The starting design is an antibody Fv bound, in the model, to loops and strands of a DUF1425 domain-containing protein from Candidatus Accumulibacter. Nothing here was measured in a laboratory: every structure and outcome is a computed prediction.

Target: MIVLSTLSVAAPASGLISSKVELTTSDDNVQVTDLRAVQSDRLLRVQAELTNFSPYNQQVYYRFRWLDKNGFTVWDDEPWKPMIVYGSQRQIINVSPPSLFATDFRLVLHSSRR

Starting design: VH: EVQLVESGGGLVKPGGSLKLSCTASGFTFSDYDMSWVRQTPEKRLEWVAFISDDGSEKYYPDTVKGRFTISRDNAENTLYLQMSSLKSEDTAIYYCARGPLKRFNYWGLGTTLTVSS VL: DIQMTQSPSSLSASLGGRVTITCKASQDINKFLAWYQHKPGKGPRLLIHYASILQPGIPSRFSGSGSGRDYSFSISNLEPEDVATYYCLQGYSLVSFGAGTKLELK

The two are predicted to dock like this:
């Protein structure tokens, strides 16, 4: 069974997604609209939903920073991955860290246009 | 601070034409999609035009398609709405708005168009 | 051509109270719903997008929820500055607004 639960770390209700996403602003056409993580059998699994709020295609780039239980970076060497989010559509990213010490993350998202 | 200032409104007879302008400041205008939204005398809000940041994509609702043309001059930080074949139903306060079509996040104060015989 | 039915058309509530406004879409809009506040003499202000995501700088006493065709917007701990007209916007098929709800304080 795939468990699509909220993040295991308690966070303020109004700031959960924004506390985990970097380099975006509220003005960007592509936003993270859902963000889920579960730690099962010492493996962190992360699912992110990116939504394009414009009617035309947007090129974005993303990568993950992986953190331990104390918030220290344990992996921050992922290359940028390109992605096209089609106009008015959603895209799902599913990832896991390369290290079992990673229990938290930051999604770094860059748009080539606003 | 982000500012959007609309101008060019006035009184026009049915069938007439008018061009609205919106001057932007406090941000990099060419990075943002823009829209025109109007508020009718009945206080209803209606989206009337969209243009992408580089001007390559334009969208309109059926109520104004063929009569209204949105355009922009990124060198002059100005958004335009050319309106023709005006009807009494086009009477409204016209706002320019910045941001993604589905979630505009900054609006001007508006300029008033009155269409009457 | 998605119609948004916003209720109520007006309401009156006491300071410190809570109000709820609803919007029903004529078809499923997949959470492409935003809430705007409009005060006379100012441009509308985006409060919430994607049904429930608060814009930066908007107080947490504003909230939104819903899915499918049915969406709700609530203000808790009402303050004098909340006197305004509130509109929903669907963004599933281009955009269209609800008819608005005028909020007044008792």
């Amino acid at each position: 069974m795939i468990v699509l639960s909220t993040l295991s770390v308690a966070a303020p209700a109004s700031g959960l997604i924004s506390s985990k996403v970097e380099l975006t602003t509220s003005d960007d056409n592509v936003q993270v609209t859902d963000l889920r993580a579960v730690q099962s059998d010492r493996l962190l699994r992360v699912q992110a939903e990116l939504t394009n709020f414009s009617p035309y295609n947007q090129q974005v780039y993303y990568r993950f920073r992986w953190l331990d239980k104390n918030g220290f970076t344990v992996w921050d060497d992922e290359p940028w991955k390109p992605m096209i989010v089609y106009g008015s559509q959603r895209q799902i990213i599913n990832v896991s860290p390369p290290s079992l010490f990673a229990t938290d993350f930051r999604l770094v998202l860059h748009s080539s246009r606003r | 601070e982000v500012q959007l200032v609309e101008s060019g409104g006035g009184l026009v007879k049915p069938g007439g034409s008018l061009k609205l302008s919106c001057t932007a400041s406090g941000f990099t205008f060419s990075d943002y999609d823009m829209s025109w939204v109007r508020q009718t005398p009945e206080k209803r809000l209606e989206w009337v035009a969209f243009i992408s940041d580089d001007g390559s994509e334009k969208y309109y609702p059926d109520t104004v398609k063929g009569r209204f043309t949105i355009s922009r001059d990124n060198a002059e930080n100005t958004l335009y709405l050319q309106m023709s074949s005006l009807k009494s139903e086009d009477t409204a306060i016209y706002y320019c708005a910045r941001g993604p079509l589905k979630r505009f996040n900054y609006w001007g104060l508006g300029t008033t168009l009155t269409v009457s015989s | 051509d998605i119609q948004m039915t916003q209720s109520p058309s007006s309401l009156s509530a006491s300071l410190g109270g809570r109000v709820t406004i609803t919007c029903k879409a004529s078809q499923d809009i997949n959470k492409f719903l935003a809430w705007y506040q409009h005060k006379p003499g100012k441009g509308p202000r985006l409060l919430i997008h994607y049904a429930s995501i608060l814009q930066p700088g908007i107080p947490s006493r504003f909230s939104g929820s819903g899915s499918g065709r049915d969406y709700s917007f609530s203000i808790s701990n009402l303050e004098p500055e909340d006197v305004a007209t509130y509109y929903c916007l669907q963004g599933y098929s281009l955009v269209s607004f609800g008819a608005g709800t005028k909020l007044e304080l008792k």

Numbering is sequential along each chain. Binder residues carry HC (heavy chain) or LC (light chain), and all others belong to the target. CDR-H3 and the light chain surround Phe53, while CDR-H1 and CDR-H2 meet Pro55 and Tyr56. Polar contacts reach Asp27, Arg90 and Arg113.

Round 1 changes HC aspartate 53 to lysine and HC proline 100 to serine. The variant is predicted to perform far worse than the starting design. HC Asp53 forms a salt bridge with Arg113, and HC Pro100 rests against Asn29 and Phe53. Removing that charge pair and the rigid ring may unsettle this interface, but the variant has no reliable pose to confirm it.

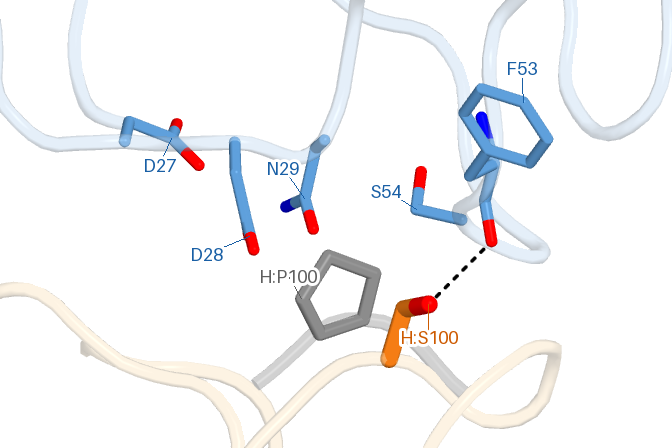
HC proline 100 to serine near Asp27, Asn29 and Phe53, with the old side chain gray, the new one orange and target residues blue. Each close-up shows one of several predicted models, with close polar atoms joined by dashes; some don't hold up in repeat predictions, and the text doesn't count them.

Round 2 changes HC tyrosine 59 to methionine, LC phenylalanine 32 to leucine and LC isoleucine 53 to valine. Predicted binding worsens sharply. The original residues cover Pro55, the Thr51/Phe53/Arg90 patch and Thr33, respectively. The variant cannot be placed with confidence; its smaller side chains probably cover less of these surfaces.

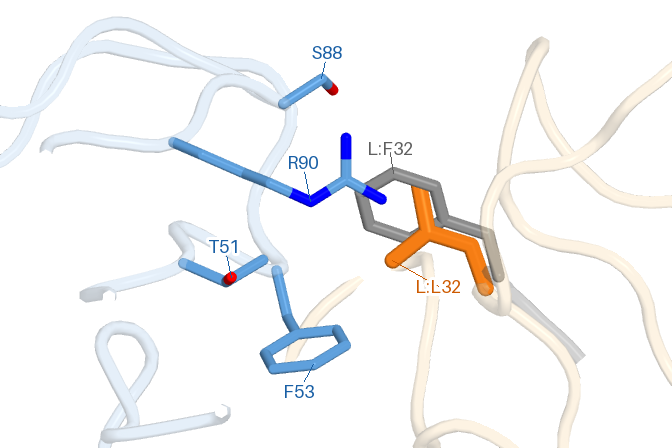
LC phenylalanine 32 to leucine, overlaid on the earlier pose near Thr51, Phe53 and Arg90.

Round 3 changes HC arginine 98 to threonine, LC tyrosine 50 to threonine and LC glutamine 55 to histidine. The computed effect is strongly unfavorable, and the pose is uncertain. HC Arg98 pairs with Asp27, while LC Gln55 only grazes Ser26. LC Tyr50 lies against Thr33, Phe53 and Arg90 and hydrogen-bonds to Glu49 and Arg90, a span that threonine is probably too short to cover.

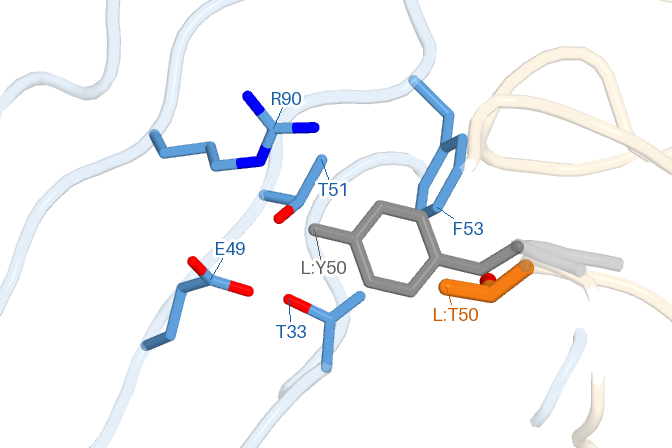
LC tyrosine 50 to threonine, overlaid on the earlier pose near Thr33, Glu49, Phe53 and Arg90.

Round 4 changes HC phenylalanine 50 to leucine and HC tyrosine 106 to histidine. The pair greatly reduces predicted affinity and yields no dependable pose. HC Tyr106 hardly reaches Asp27, whereas HC Phe50 presses against the rings of Pro55 and Tyr56, so its lost flat face is the likelier cause.

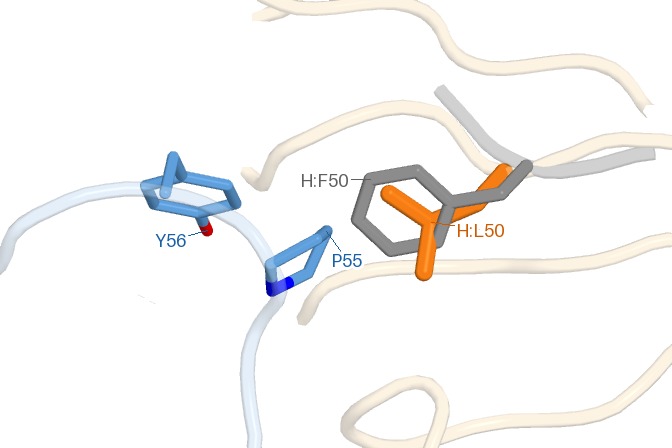
HC phenylalanine 50 to leucine beside Pro55 and Tyr56.

Round 5 changes HC aspartate 33 to leucine, HC phenylalanine 50 to valine and LC tyrosine 50 to glutamate. This form is predicted to perform far worse than the best design so far, with no settled pose. Leucine cannot reproduce the hydrogen bonds from HC Asp33 to Asn29 and Tyr56. Two contacting aromatic rings also disappear, and the new glutamate may repel Glu49.

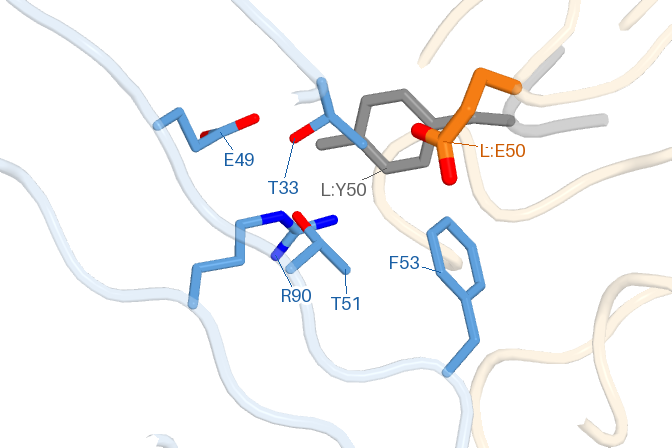
LC tyrosine 50 to glutamate, overlaid on the earlier pose near Glu49, Phe53 and Arg90.

Round 6 changes HC glutamate 57 to glutamine, LC phenylalanine 32 to tyrosine and LC histidine 49 to asparagine. Modelled binding worsens. HC Glu57 lies against Tyr56, and both LC residues touch Phe53, LC His49 doing so from the framework. The setting of Phe53 may be sensitive even to modest changes, although the new contacts are unresolved.

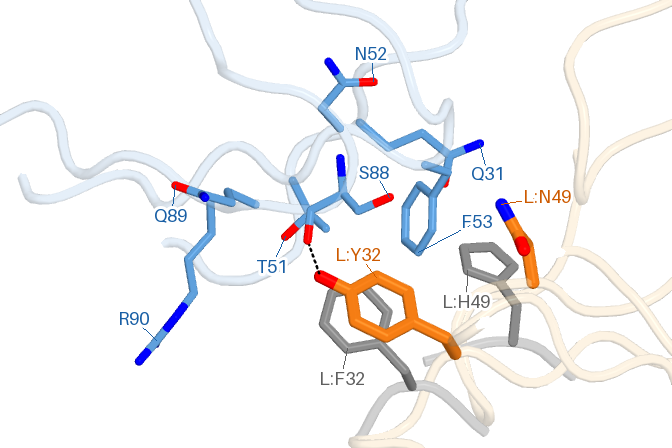
LC phenylalanine 32 to tyrosine and LC histidine 49 to asparagine near Gln31, Thr51, Phe53 and Arg90.

Round 7 changes HC tyrosine 32 to arginine, HC phenylalanine 50 to isoleucine and HC arginine 103 to serine. The predicted effect is highly unfavorable, without a trustworthy pose. HC Tyr32 hydrogen-bonds to Asp27 and touches Arg114, which arginine might repel. HC Arg103 reaches Gln31, Phe53 and the Ser26 backbone, probably too far for serine. The ring of HC Phe50 is again absent.

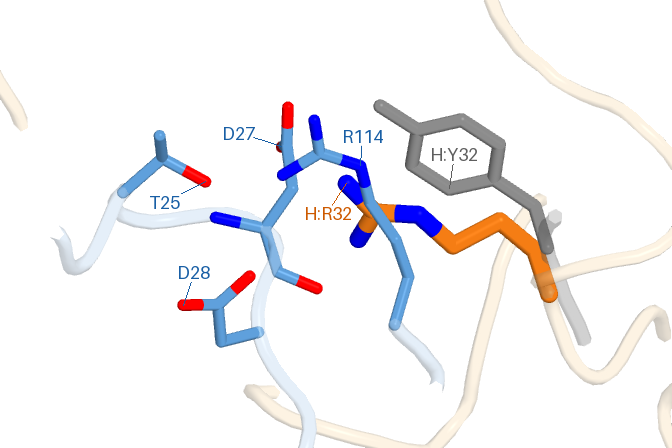
HC tyrosine 32 to arginine, overlaid on the earlier pose near Asp27 and Arg114.

Round 8 changes HC aspartate 53 to asparagine, HC arginine 103 to alanine and HC asparagine 105 to aspartate. Expected affinity falls steeply, and the pose is unresolved. The mutations remove the charge that pairs with Arg113 and truncate a side chain covering Gln31 and Phe53. They also turn a hydrogen-bond partner of Asp27 into a potentially repulsive acid.

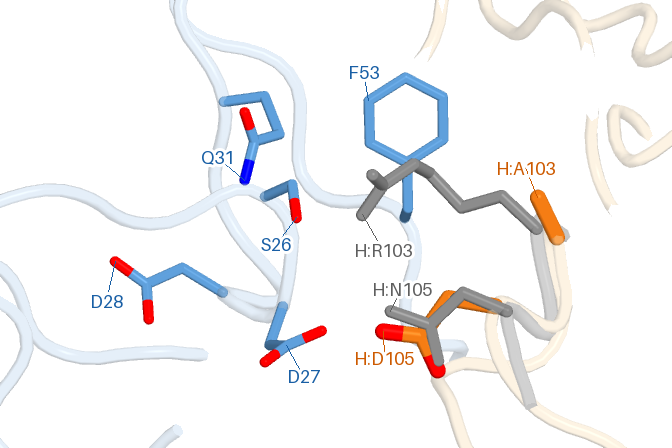
HC arginine 103 to alanine and HC asparagine 105 to aspartate, overlaid on the earlier pose near Ser26, Asp27, Gln31 and Phe53.

Round 9 changes HC tyrosine 32 to leucine, HC arginine 103 to lysine and LC tyrosine 92 to glycine. The variant is predicted to perform far better and becomes the best design so far. HC Lys103 keeps the Phe53 contact and trades the Ser26 backbone bond for a salt bridge with Asp28 and a hydrogen bond to Gln31. HC Leu32 only brushes Ser26 and Asp27, and LC position 92 has no stable contact in either form. Elsewhere, HC Asp31 bonds to Ser26 and HC Arg98 releases Asp27. A better fit to the acidic loop is plausible, but no single mutation can be credited.

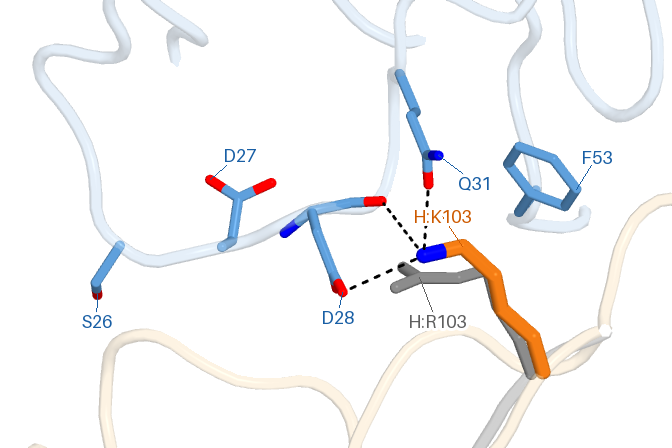
HC arginine 103 to lysine near Ser26, Asp28, Gln31 and Phe53.

Round 10 changes HC serine 52 to methionine, HC lysine 102 to histidine and LC tyrosine 50 to arginine. Predicted binding deteriorates greatly, leaving no credible pose. HC Lys102 lies along Phe53, pairs with its backbone and hydrogen-bonds to Ser88, which histidine may not reach. Methionine could crowd Tyr56 where HC Ser52 fits, and LC Arg50 could repel Arg90.

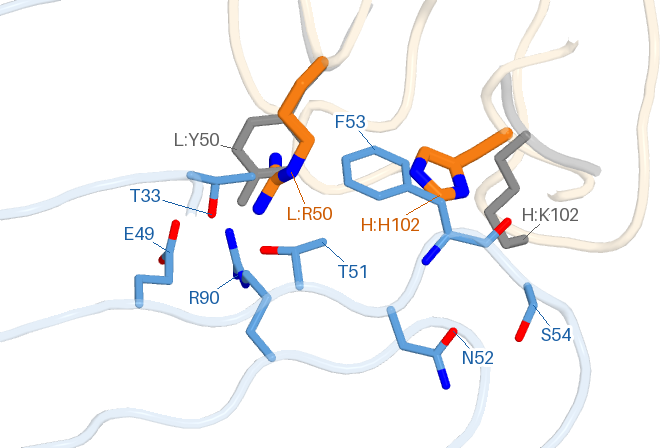
LC tyrosine 50 to arginine and HC lysine 102 to histidine, overlaid on the earlier pose near Glu49, Phe53 and Arg90.

Round 11 changes HC lysine 102 to valine, LC phenylalanine 32 to glutamine and LC isoleucine 53 to leucine. The computed effect is very unfavorable, and placement is uncertain. Valine has no side-chain donor for Ser88, glutamine removes a ring from Thr51, Phe53 and Ser88, and leucine alters the shape facing Thr33. Poorer enclosure of Phe53 may contribute.

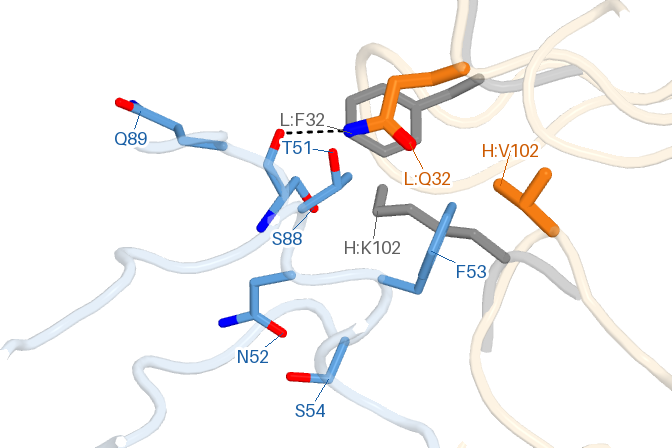
LC phenylalanine 32 to glutamine and HC lysine 102 to valine near Thr51, Phe53 and Ser88.

Round 12 changes HC leucine 101 to phenylalanine, HC lysine 102 to leucine and LC tyrosine 50 to tryptophan. Together they greatly lower predicted affinity. HC Phe101 stays on Pro55 and takes over the Phe53 backbone bond, while HC Leu102 touches Phe53 but loses Ser88. LC Trp50 packs broadly yet lacks the hydrogen bonds to Glu49 and Arg90. Added packing, and a new bond from the LC Gly91 backbone to Ser88, apparently do not compensate.

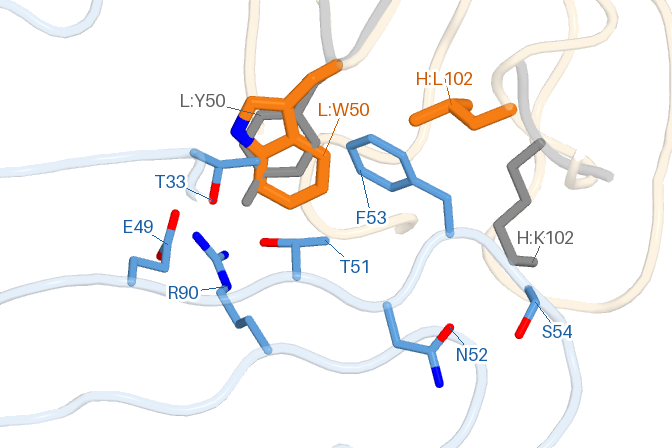
LC tyrosine 50 to tryptophan and HC lysine 102 to leucine near Glu49, Phe53 and Arg90.

Round 13 changes HC aspartate 54 to serine, HC glutamate 57 to aspartate and HC proline 100 to leucine. This form is predicted to fall far behind the best design so far and has no reliable pose. HC Asp54 now only skims Arg113 and Arg114. Shortening HC Glu57 may weaken its Tyr56 contact, and leucine may be too bulky where HC Pro100 meets Asp28, Asn29 and Phe53.

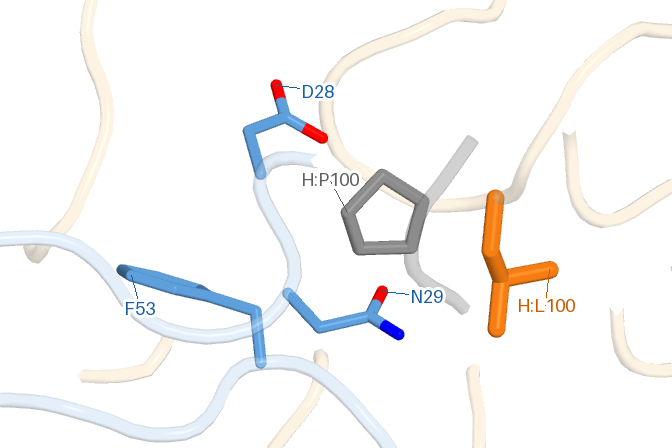
HC proline 100 to leucine, overlaid on the earlier pose near Asp28, Asn29 and Phe53.

Round 14 changes HC aspartate 31 to arginine, HC phenylalanine 104 to proline and LC serine 52 to isoleucine. Modelled binding improves, and all three are carried forward. LC Ile52 adds a hydrophobic contact with Ala11, and HC position 104 has no lasting contact before or after. HC Arg31 gives up the Ser26 bond and approaches the like-charged Arg114. HC Arg98 regains Asp27, while HC Lys103 exchanges its bonds to Asp28 and Gln31 for the Ser26 backbone. These mixed changes do not clearly explain the gain.

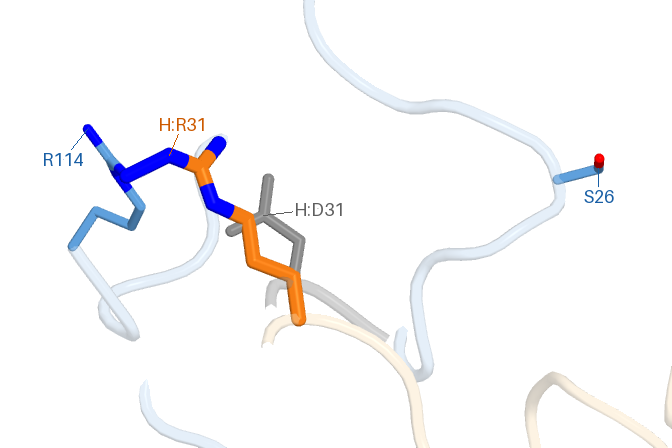
HC aspartate 31 to arginine near Ser26 and Arg114.

Round 15 changes HC arginine 31, HC aspartate 54 and HC lysine 103 each to tryptophan. The predicted effect is severely unfavorable, with no convincing pose. The first two sit near Arg114 and Arg113, respectively, and HC Lys103 fits against Ser26, Gln31 and Phe53. Bulky, rigid rings probably suit these largely polar sites poorly.

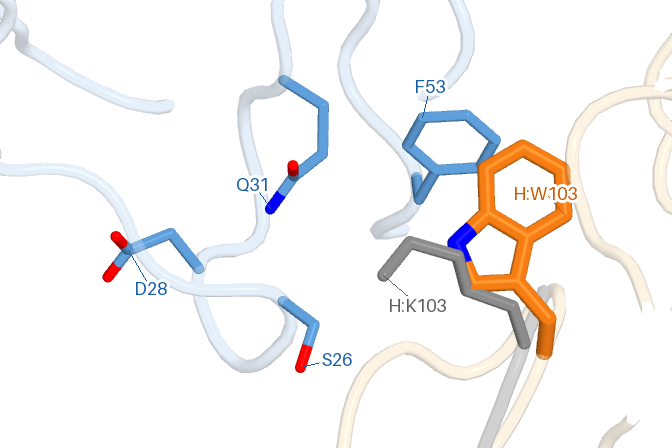
HC lysine 103 to tryptophan, overlaid on the earlier pose near Ser26, Gln31 and Phe53.

Round 16 changes HC aspartate 53 to lysine and HC proline 100 to serine, as in round 1. The pair now raises predicted affinity and is retained. In place of the Arg113 salt bridge, HC Lys53 pairs with Asp27, hydrogen-bonds to Gln58 and the Ser112 backbone, and lies along Arg113 and Arg114. HC Ser100 stays against Asn29 and Phe53 and bonds to Asp28 through its backbone. HC Arg31 also pairs with Asp27, which HC Arg98 and HC Asn105 release. The intervening mutations presumably make this rearrangement accessible.

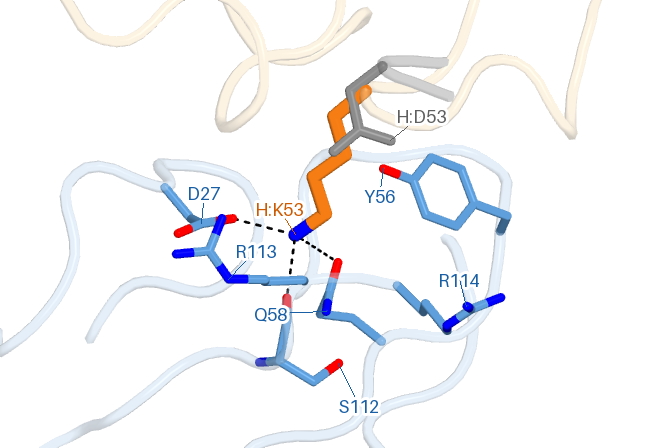
HC aspartate 53 to lysine near Asp27, Gln58, Ser112, Arg113 and Arg114.

Round 17 changes HC arginine 31 to isoleucine, HC lysine 102 to tyrosine and LC asparagine 30 to aspartate. The variant is predicted to perform worse than the best design so far. HC Ile31 touches only Ser26, losing the bonds to Asp27 and the Ser111 backbone. HC Tyr102 spreads onto Ser54 and Pro55 but no longer hydrogen-bonds to Phe53 or Ser88. LC Asp30 replaces a backbone bond to Arg90 with a salt bridge, apparently too little to offset these losses.

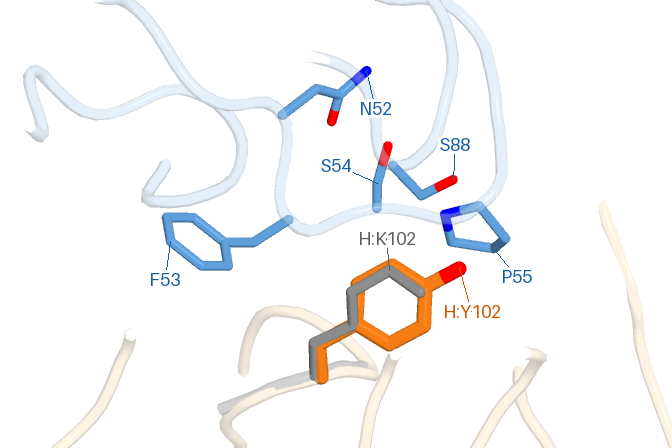
HC lysine 102 to tyrosine near Phe53, Ser54, Pro55 and Ser88.

Round 18 changes HC serine 30 to glutamate, HC arginine 31 to serine and HC aspartate 33 to serine. Computed binding worsens. HC position 30 loses its marginal contact with Arg113, HC Ser31 keeps none of the arginine's contacts, and HC Ser33 no longer hydrogen-bonds to Asn29 or Tyr56. The serines seem too short, even though HC Glu57 gains a salt bridge with Arg114.

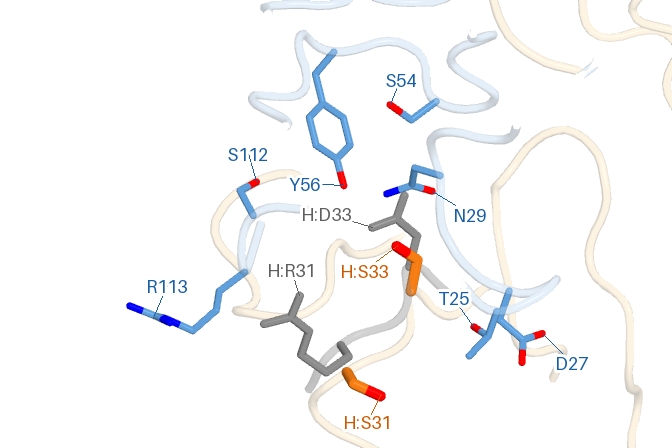
HC arginine 31 to serine and HC aspartate 33 to serine near Asp27, Asn29, Tyr56 and Arg113.

The best design overall combines the mutations of rounds 9, 14 and 16. It has a confidently modelled interface and is predicted to bind far better than the start.

Final design: VH: EVQLVESGGGLVKPGGSLKLSCTASGFTFSRLDMSWVRQTPEKRLEWVAFISKDGSEKYYPDTVKGRFTISRDNAENTLYLQMSSLKSEDTAIYYCARGSLKKPNYWGLGTTLTVSS VL: DIQMTQSPSSLSASLGGRVTITCKASQDINKFLAWYQHKPGKGPRLLIHYAIILQPGIPSRFSGSGSGRDYSFSISNLEPEDVATYYCLQGGSLVSFGAGTKLELK

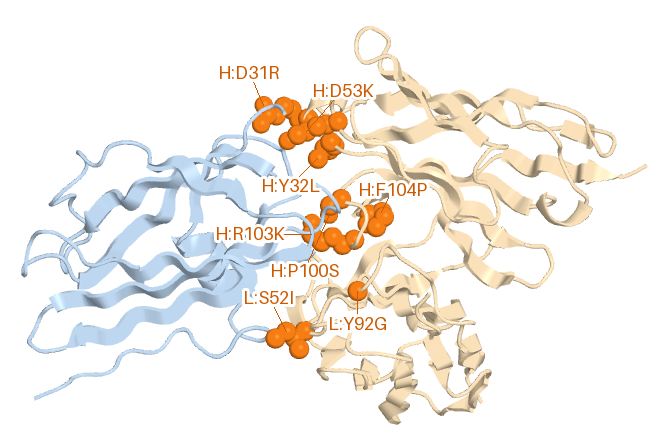
The final complex, with the target pale blue, the binder pale orange and side chains that differ from the start as orange spheres.

The predictions favor enclosing Phe53 with LC Phe32, LC His49, LC Tyr50 and the long side chains of HC Lys102 and HC Lys103. LC Tyr50 also supplies hydrogen bonds to Glu49 and Arg90, and HC Lys102 to Ser88. Pro55 and Tyr56 suit the aromatic face of HC Phe50, with HC Asp33 bonding to Tyr56 and Asn29. For the acidic Asp27 and Asp28, the predictions favor flexible positive side chains at HC positions 31, 53 and 103, beside a small HC Ser100, while LC Ile52 and LC Ile53 provide hydrophobic cover at the edge.

The models disfavor aliphatic replacements for HC Phe50, shortening the polar side chains that carry the interface, and trading hydrogen bonds for bulk at HC Lys102 or LC Tyr50. Because every mutation is tested alongside others, these preferences are inferences, and they depend on context: HC Lys53 and HC Ser100 are favored only once the other retained mutations are in place.